An arginine on a strand of the target, a bacterial cupin domain-containing protein, stands out at the site facing this antibody Fv, with two glutamates close by.

Target sequence: MKIVRWDAAAHRFSPEKMQKVGLFSSERFFLDLYCLEPGQSQKPHAHDGSDKVYLVVEGRGRFRVAGEEQSLGAGEGVMAGAGDVHGIANDSEERLVVLTLMAPPPQ

Starting design: VH: QVQLVQSGAEVKKPGSSVKVSCKASGYGSTIYDLHWVRQAPGQGLEWMGEIGSKLFGIDYNQRFKGRVTITADESTSTAYMELSSLRSEDTAVYYCARLKNTDDGFFAIWGQGTLVTVSS VL: DIVMTQTPLSLSVTPGQPASISCRSSQSVLVSSGKNYLHWYLQKPGQSPQLLIYEASNRDSGVPDRFSGSGSGTDFTLKISRVEAEDVGVYYCMQNFGLSVTFGQGTKLEIK

Modelled complex:
């Protein structure tokens, strides 16, 4: 049985770029923590055939999904379905931590 | 109420550059979700690129491969498209357009177009 | 890029008769929320494009109800129930589902 912790001790940050901390993965999905310092972002992109879910754990960020933008905070989330163009940015002055699931993993 | 007003027509020589401006005016004006589209004489519409938002940056049509530079000045609500290394086939009307998906619709406002003529 | 293919590329229509224009995309433009990111424009001679139909089937404000759109995923149709002289121009479908925006080739509508 694999057990992970995703509390503050698992968070990783870099001043140079956002960080991804692997929690679980299989042939069917991955689950990561995305950790963003203020001003960091993941450029809009798409995954044919894969759904991506963002669940905000800590902080507040701006999410763009299929051309629509929303600011989301802890306890809120959004899904980018297969083929949807999506991106995430930390436009706050505090750290952003997001649980990110993708199923299936990108090819 | 929102309007996009473009700079006037230009005549350019091959090898030079052109910079077209697009000013957003009216209540609630913005330079984000702003696209550039061109139309050569007798031809269809060709997307050149967009400025999506302050945070998500600019996307270009790969066909232009670094000849296009899109910039914006928030203080004047003005966006710019610069096309370098001009050729005769760049003769076209250049449009700016604000295109935005919303919860209850789709927002679309087009500028009046700017004719750029490239000739020897 | 998502290729948009319109048929026919030109139409000559007797006033009062119907017209139909097809647009096919090389891949689905249906976002996961259930919206089709496919839009129809009319460009009248000497003018900027004007929005007619957004998200496949919704008429833009002020567009006459003789215009209608239908379809989902990859196959879309614009219909004009009774063509009028003011409908002359070039019709374009456009997708903004992908990273790049693309247009169909255009369909020129003329009065015969």
């Amino acid at each position: 049985m694999k057990i992970v912790r995703w509390d503050a001790a698992a968070h990783r940050f870099s001043p140079e770029k956002m960080q991804k901390v692997g929690l679980f993965s299989s042939e069917r999905f991955f689950l990561d923590l995305y950790c963003l310092e203020p001003g960091q972002s993941q450029k809009p992109h798409a995954h044919d055939g894969s759904d991506k879910v963002y669940l905000v754990v800590e902080g507040r960020g701006r999410f763009r999904v299929a051309g629509e933008e929303q600011s989301l905070g802890a306890g809120e989330g959004v899904m980018a379905g297969a083929g949807d163009v999506h991106g995430i940015a930390n436009d706050s002055e505090e750290r952003l931590v997001v649980l990110t699931l993708m199923a299936p993993p990108p090819q | 109420q929102v309007q996009l007003v473009q700079s006037g027509a230009e005549v350019k020589k091959p090898g030079s550059s052109v910079k077209v401006s697009c000013k957003a005016s009216g209540y609630g004006s913005t330079i984000y979700d702003l696209h550039w589209v061109r139309q050569a004489p007798g031809q269809g519409l060709e997307w050149m690129g967009e400025i999506g938002s302050k945070l998500f940056g600019i996307d270009y049509n790969q066909r232009f491969k670094g000849r296009v530079t899109i910039t914006a000045d928030e203080s004047t609500s003005t966006a710019y498209m610069e096309l370098s290394s001009l050729r005769s086939e760049d003769t076209a009307v250049y449009y700016c357009a604000r295109l935005k998906n919303t919860d209850d619709g789709f927002f679309a406002i087009w500028g009046q177009g700017t004719l750029v003529t490239v000739s020897s | 890029d998502i290729v948009m293919t319109q048929t026919p590329l030109s139409l000559s229509v007797t006033p009062g008769q119907p017209a139909s224009i097809s647009c096919r995309s090389s891949q689905s433009v249906l976002v996961s929320s259930g919206k089709n990111y496919l839009h129809w424009y009319l460009q009248k001679p000497g003018q900027s494009p004007q929005l007619l139909i957004y998200e496949a089937s919704n008429r833009d404000s002020g567009v006459p109800d003789r215009f209608s759109g239908s379809g989902s995923g990859t196959d879309f149709t614009l219909k004009i129930s009774r063509v009028e002289a003011e409908d002359v121009g070039v019709y374009y479908c456009m997708q903004n589902f992908g990273l790049s925006v693309t247009f169909g080739q255009g369909t020129k509508l003329e009065i015969k």

Every structure here is predicted, and every outcome is a computed assessment of the interface rather than a measurement. Numbering is sequential along each chain. Antibody residues are marked heavy or light, and all others belong to the target. Each candidate is built on the incumbent, the best design so far.

## Candidate 1: heavy 55 and 56

Problem: In CDR-H2, heavy Leu55 rests against Arg62, Ala89 and Asp91, while heavy Phe56 touches Pro44, Arg64, Glu69 and Gly87 through Ala89. Would heavy L55D/F56W be worth keeping for binding?

Solution: Not especially; predicted binding barely changes, and the starting design stays. The tryptophan adds Arg62 packing and a hydrogen bond to Glu69, while the aspartate gives up Arg62 and Asp91 but bonds to Ser41 through its backbone. Gains and losses may cancel.

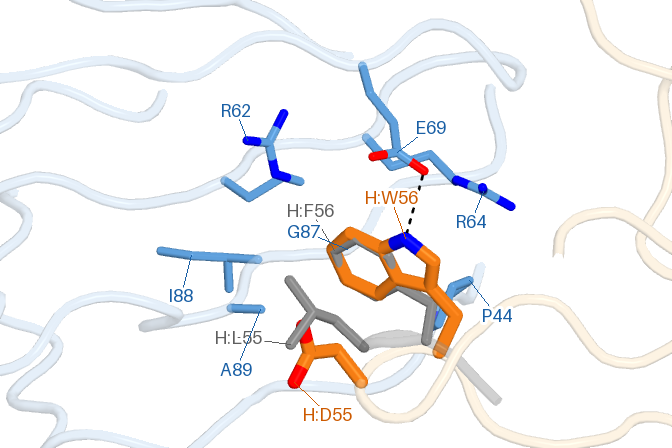
Heavy L55D/F56W near Arg62, Arg64 and Glu69, with old side chains gray, new ones orange and target residues blue. In every panel, a dashed line is a polar contact in that particular model; only those that persist from model to model count as bonds in the text.

## Candidate 2: heavy 100

Problem: Heavy Lys100 in CDR-H3 hydrogen-bonds to the Gly67 backbone but lies near the like-charged Arg64. Is binding worse or better with heavy K100L?

Solution: Far worse in the prediction, which gives no reliable placement. Leucine removes the repulsion, but its side chain cannot hydrogen-bond, suggesting that lysine's polar tip is worth its cost.

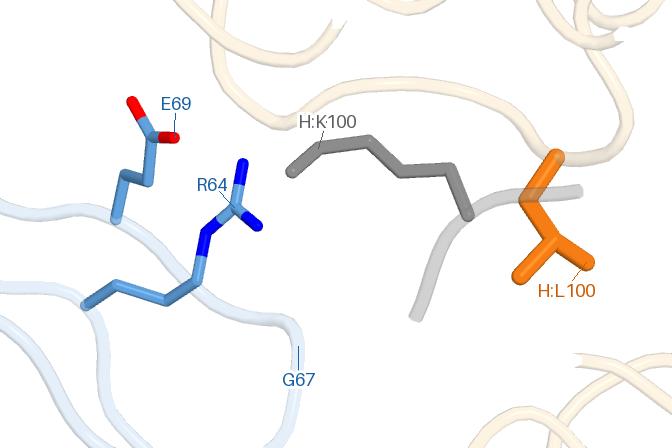
Heavy K100L beside Arg64, Gly67 and Glu69.

## Candidate 3: heavy 102 and light 99

Problem: Heavy Thr102 grazes Glu68, and light Leu99 in CDR-L3 leans on Val85. Predict the consequence of heavy T102D/light L99K for target engagement.

Solution: Probably weaker engagement, with the modelled pose uncertain. Aspartate may repel Glu68, and lysine is a poor match for a nonpolar valine; either could be responsible.

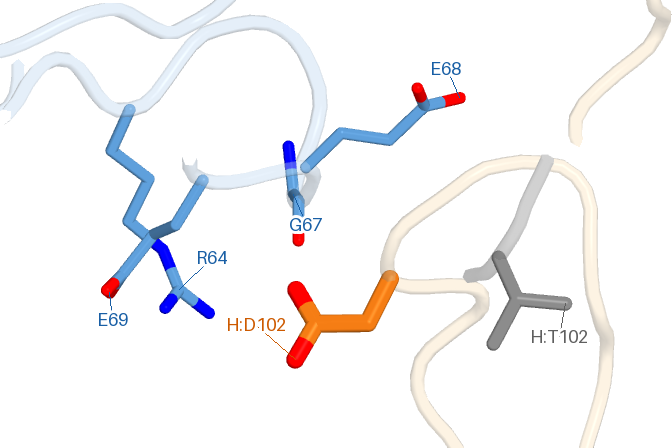
Heavy T102D, overlaid on the incumbent's pose, near Gly67 and Glu68.

## Candidate 4: heavy 33 and 100

Problem: Heavy Asp33 in CDR-H1 forms a salt bridge with Arg64, and heavy Lys100 bonds to Gly67. Would you call heavy D33L/K100R a stronger or weaker binder?

Solution: Weaker, as predicted, and its contacts are unclear. Arginine preserves the positive charge near Arg64 while leucine removes the compensating acid, a plausible cause that this pair cannot isolate.

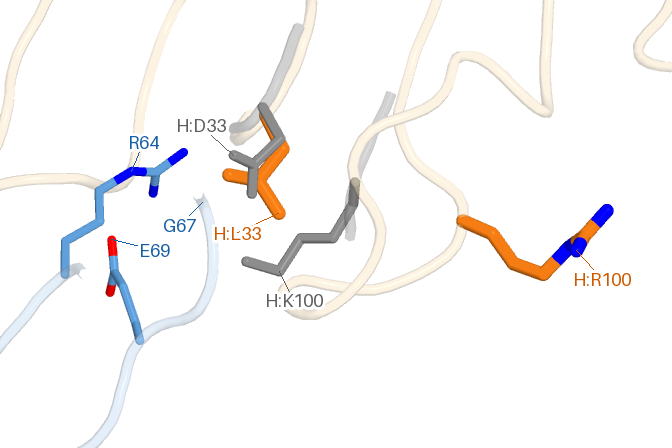
Heavy D33L/K100R, placed on the incumbent's pose, with Arg64, Gly67 and Glu69.

## Candidate 5: light 32

Problem: Light Ser32 in CDR-L1 hydrogen-bonds to Asp84 and the Gly81 backbone. Does light S32R leave the target bound more firmly than the incumbent does?

Solution: No, it is predicted to hold much less firmly, without a settled pose. Although arginine could pair with Asp84, it probably cannot reproduce serine's short-range bonds.

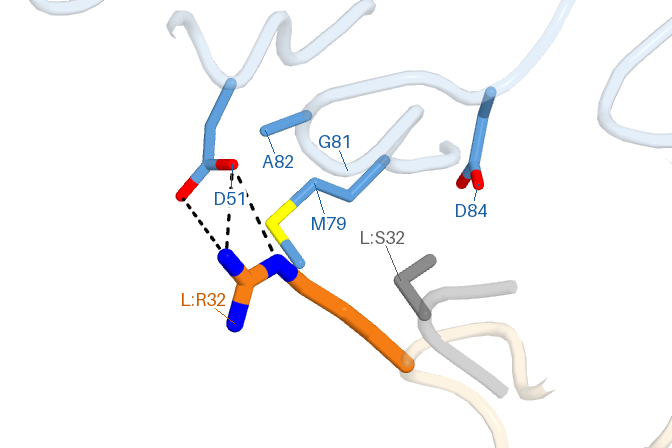
Light S32R near Gly81, Ala82 and Asp84.

## Candidate 6: heavy 102 and light 37

Problem: Heavy Thr102 brushes Glu68, while light Tyr37 in CDR-L1 covers Ala66 and hydrogen-bonds to its backbone. Judge heavy T102S/light Y37N: does binding drop?

Solution: Yes, predicted binding drops steeply, and no dependable arrangement emerges. Asparagine likely lacks the tyrosine's reach and packing surface, though the serine may contribute.

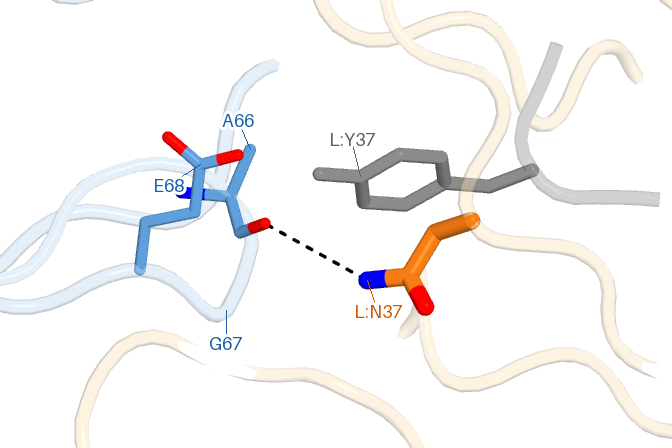
Light Y37N with Ala66, Gly67 and Glu68.

## Candidate 7: light 37

Problem: Light Y37D alone replaces that same ring against Ala66. Would this substitution be worth adopting?

Solution: No, computed binding declines sharply and the pose is unresolved. Aspartate may repel nearby Glu68, but the loss with neutral asparagine points to the missing ring and hydroxyl as a shared cause.

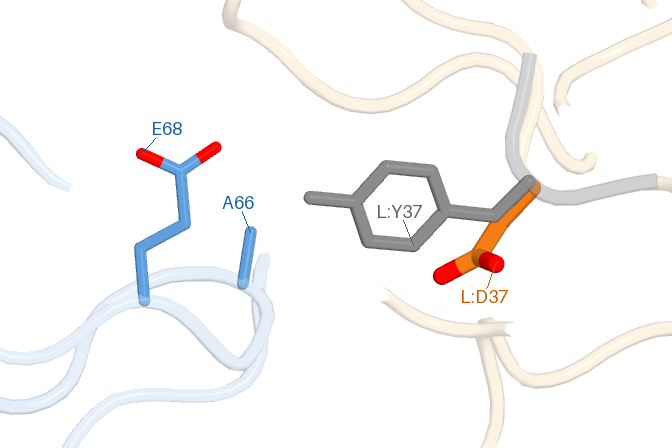
Light Y37D, superimposed on the incumbent's pose, beside Ala66 and Glu68.

## Candidate 8: heavy 103

Problem: Heavy Asp103 in CDR-H3 sits near Glu68, another acid. Is binding worse or better with heavy D103P?

Solution: Better, by prediction, and this becomes the incumbent. Proline nestles against Glu68, although heavy Leu55 leaves Arg62 and heavy Lys100 loses its Gly67 bond. Relief of charge repulsion is the likely benefit, perhaps helped by a stiffer loop.

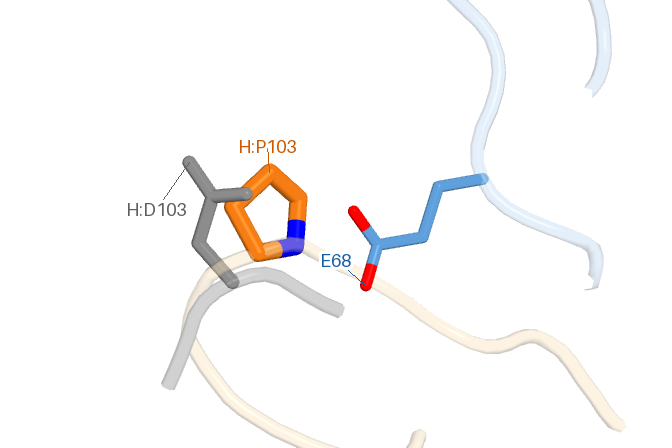
Heavy D103P next to Glu68.

## Candidate 9: heavy 33 and 56

Problem: Heavy Asp33 and heavy Phe56 both meet Arg64, one by charge and one by packing. What does heavy D33Q/F56R do to engagement?

Solution: Expect much weaker engagement; the model cannot place this candidate reliably. Removing an acid and swapping a ring for a positive charge probably makes the surface inhospitable to Arg64.

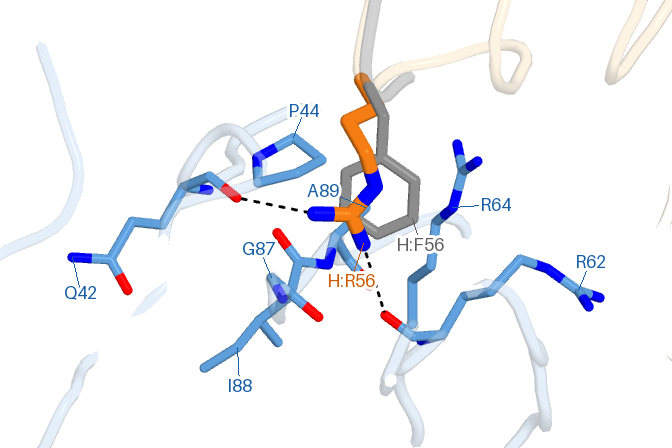
Heavy F56R among Pro44, Arg62, Arg64 and Ile88.

## Candidate 10: light 37 and 98

Problem: Light Tyr37 holds Ala66, and light Gly98 in CDR-L3 only skims Val85. Is the target held more firmly with light Y37N/G98M?

Solution: No, far less firmly in the computation, with the geometry in doubt. Methionine might crowd its loop, but every candidate lacking this tyrosine has fared badly, making its removal the simpler explanation.

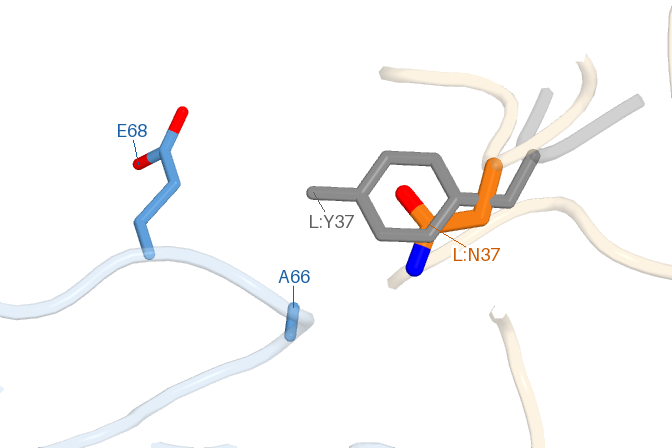
Light Y37N near Ala66 and Glu68.

## Candidate 11: heavy 56 and 58

Problem: Heavy Phe56 lies among Pro44, Arg64 and Ile88, and heavy Ile58 bonds to Lys43 through its backbone. Would heavy F56Y/I58T make a stronger or weaker binder?

Solution: A stronger predicted binder, and the new incumbent. Tyrosine hydrogen-bonds to the Gly87 and Ile88 backbones, and threonine keeps the Lys43 bond. Heavy Leu55 also reaches Gly39, and heavy Lys100 regains Gly67. The added bonds may help, but neither substitution can take sole credit.

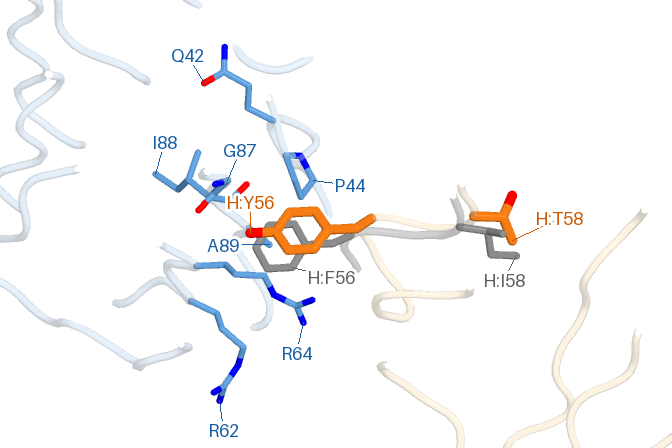
Heavy F56Y/I58T with Pro44, Arg64, Gly87 and Ile88.

## Candidate 12: heavy 52 and 56

Problem: Heavy Gly52 in CDR-H2 makes a backbone hydrogen bond to Arg64, and heavy Tyr56 bonds to Gly87 and Ile88. Judge heavy G52K/Y56F: does binding drop?

Solution: No, predicted binding climbs, and both substitutions carry forward. Lysine lies against Pro44 and Arg64, while phenylalanine trades the hydroxyl's bonds for packing with Arg62 and Glu69. Lysine's long hydrocarbon stem may fill space that glycine leaves empty, outweighing its like charge.

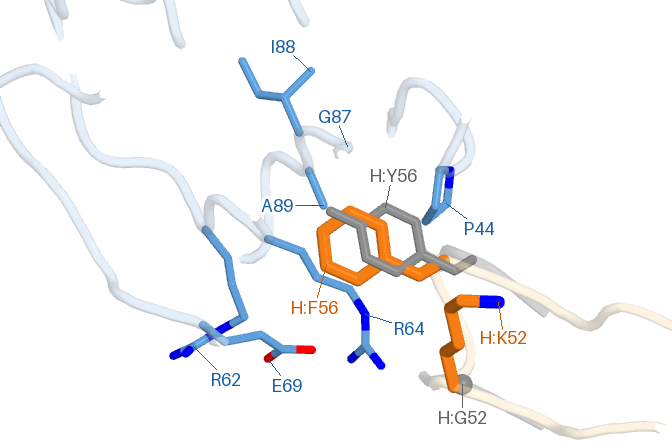
Heavy G52K/Y56F beside Pro44, Arg62, Arg64 and Glu69.

## Candidate 13: light 32

Problem: Light Ser32 now hydrogen-bonds to Asp84 through both backbone and side chain. Is light S32I worth keeping?

Solution: No, modelled binding declines greatly. Isoleucine touches Gly81 but forfeits the Asp84 bonds, and heavy-chain contacts with Gly39, Ser41 and Gly67 disappear. Together with the arginine result, this suggests a need for something small and polar.

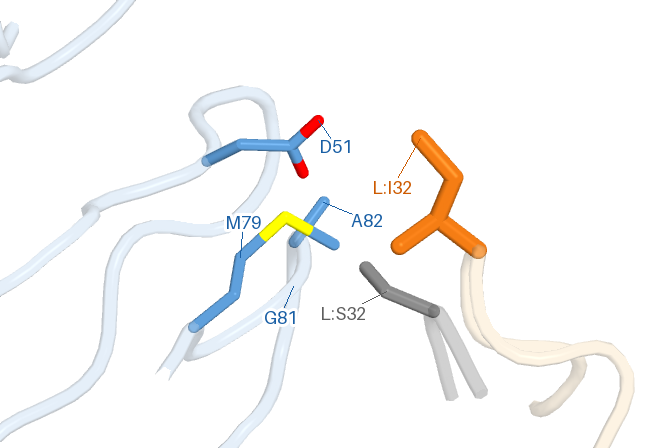
Light S32I near Met79, Gly81 and Ala82, with the incumbent laid onto the new pose.

## Candidate 14: light 35

Problem: Light Lys35 in CDR-L1 forms a salt bridge with Glu68. Is binding worse or better with light K35Q?

Solution: The prediction is far worse. Glutamine finds no lasting partner, and heavy Asn101 leaves Gly67, though heavy Ser53 gains a bond to Glu69. Polarity alone apparently cannot replace the positive charge.

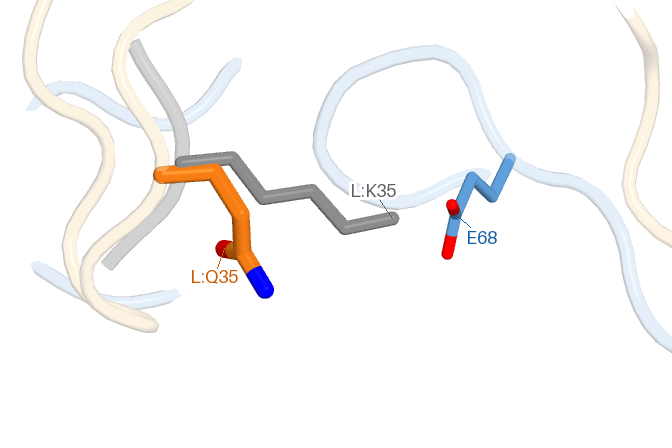
Light K35Q beside Glu68.

## Candidate 15: heavy 52 and light 99

Problem: Heavy Lys52 presses on Pro44 and Arg64, and light Leu99 on Pro44 and Val85. Predict how heavy K52G/light L99G affects engagement.

Solution: Expected engagement is much weaker. The glycines scarcely reach Arg64 and Val85, and heavy Pro103 slips off Glu68, which gains a bond from light Tyr37. Stripping both side chains from around Pro44 probably leaves a gap.

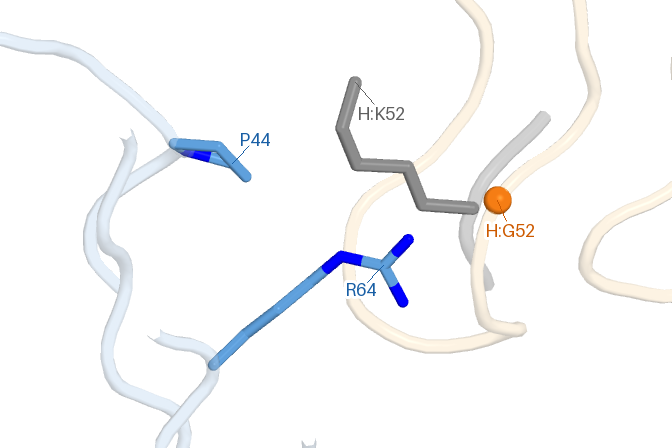
Heavy K52G with Pro44 and Arg64.

## Candidate 16: heavy 102

Problem: Heavy Thr102 makes only glancing contact with Glu68. Does heavy T102E hold the target more firmly than the incumbent?

Solution: No, much less firmly as modelled. Glutamate just brushes Gly67, while heavy Leu55 loses Gly39 and Ser41 and heavy Asn101 loses Gly67. Repulsion from Glu68 could explain both acids tried here; the earlier serine cannot be judged apart from light Y37N.

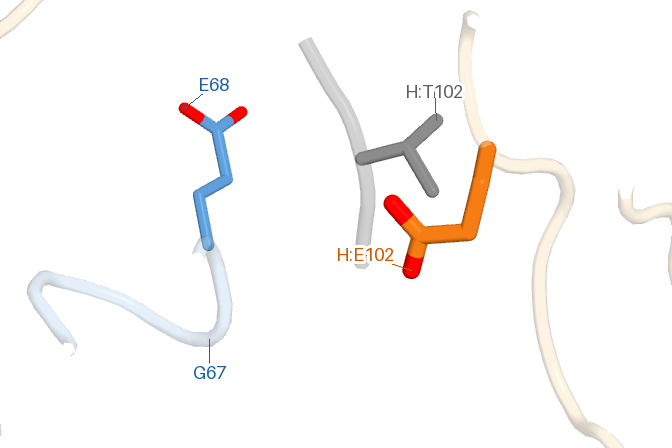
Heavy T102E near Gly67 and Glu68.

## Candidate 17: heavy 52 and light 31

Problem: Heavy Lys52 contacts Pro44 and Arg64, and light Val31 in CDR-L1 rests on Ala66. Would you call heavy K52G/light V31S stronger or weaker?

Solution: Far weaker, by prediction. Glycine keeps no stable contact, and serine hardly meets Ala66 or Asp84. The Arg64 salt bridge shifts from heavy Asp33 to heavy Glu50. Lost packing in both chains may unsettle the interface, though their shares are unknown.

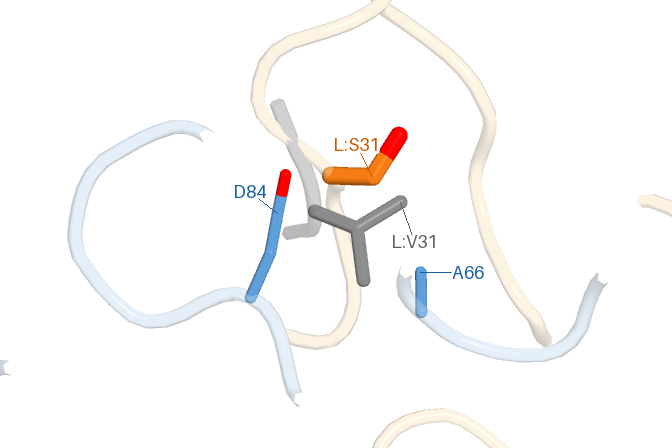
Light V31S with Ala66 and Asp84.

## Candidate 18: heavy 55

Problem: Heavy Leu55 touches Gly39, Ala89 and Asp91, and its backbone bonds to Ser41. Judge heavy L55I: does binding drop?

Solution: Yes, computed binding drops sharply. Isoleucine retains only Ala89, and new contacts elsewhere do not compensate. Since aspartate is tolerated here alongside heavy F56W and makes the Ser41 bond, the trouble may be isoleucine's branching close to the backbone.

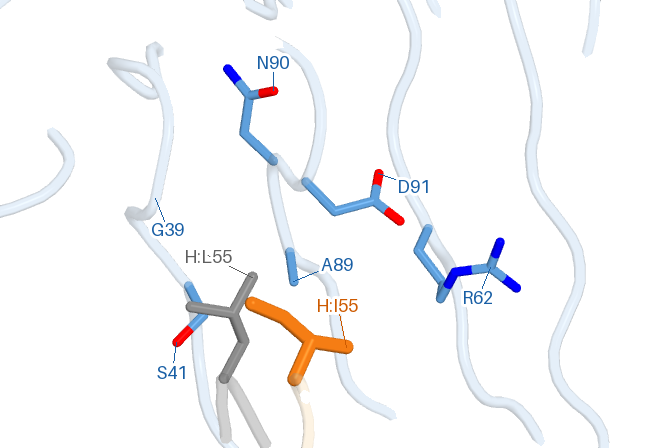
Heavy L55I among Gly39, Ser41, Ala89 and Asp91.

## What the target asks of a binder

Candidate 12 is the best overall. It carries heavy G52K/I58T/D103P and is predicted to bind far better than the start.

Final design: VH: QVQLVQSGAEVKKPGSSVKVSCKASGYGSTIYDLHWVRQAPGQGLEWMGEIKSKLFGTDYNQRFKGRVTITADESTSTAYMELSSLRSEDTAVYYCARLKNTPDGFFAIWGQGTLVTVSS VL: DIVMTQTPLSLSVTPGQPASISCRSSQSVLVSSGKNYLHWYLQKPGQSPQLLIYEASNRDSGVPDRFSGSGSGTDFTLKISRVEAEDVGVYYCMQNFGLSVTFGQGTKLEIK

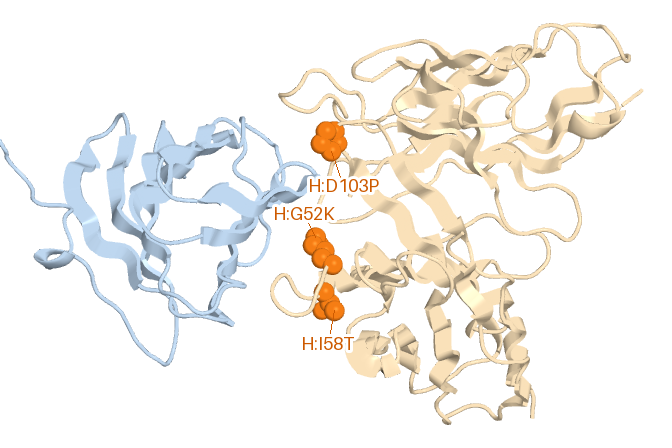
The final complex, with the target pale blue, the binder pale orange and side chains that differ from the start as orange spheres.

Around Arg64 and Pro44, the predictions favor an acid at heavy 33, an aromatic ring at heavy 56, and side chains long enough to pack at heavy 52 and light 99. Nearby, they prefer leucine to isoleucine at heavy 55. Heavy Thr58 keeps a backbone bond, but its own benefit is untested.

Along Ala66 to Glu68, they favor light Val31 and light Tyr37 for packing, light Lys35 for charge, a polar lysine at heavy 100, and uncharged residues at heavy 102 and 103. Asp84 is best met by the small hydroxyl of light Ser32.

They disfavor acids facing Glu68, bulk at light 32, short replacements for light Tyr37, and trimming away the packing around Pro44.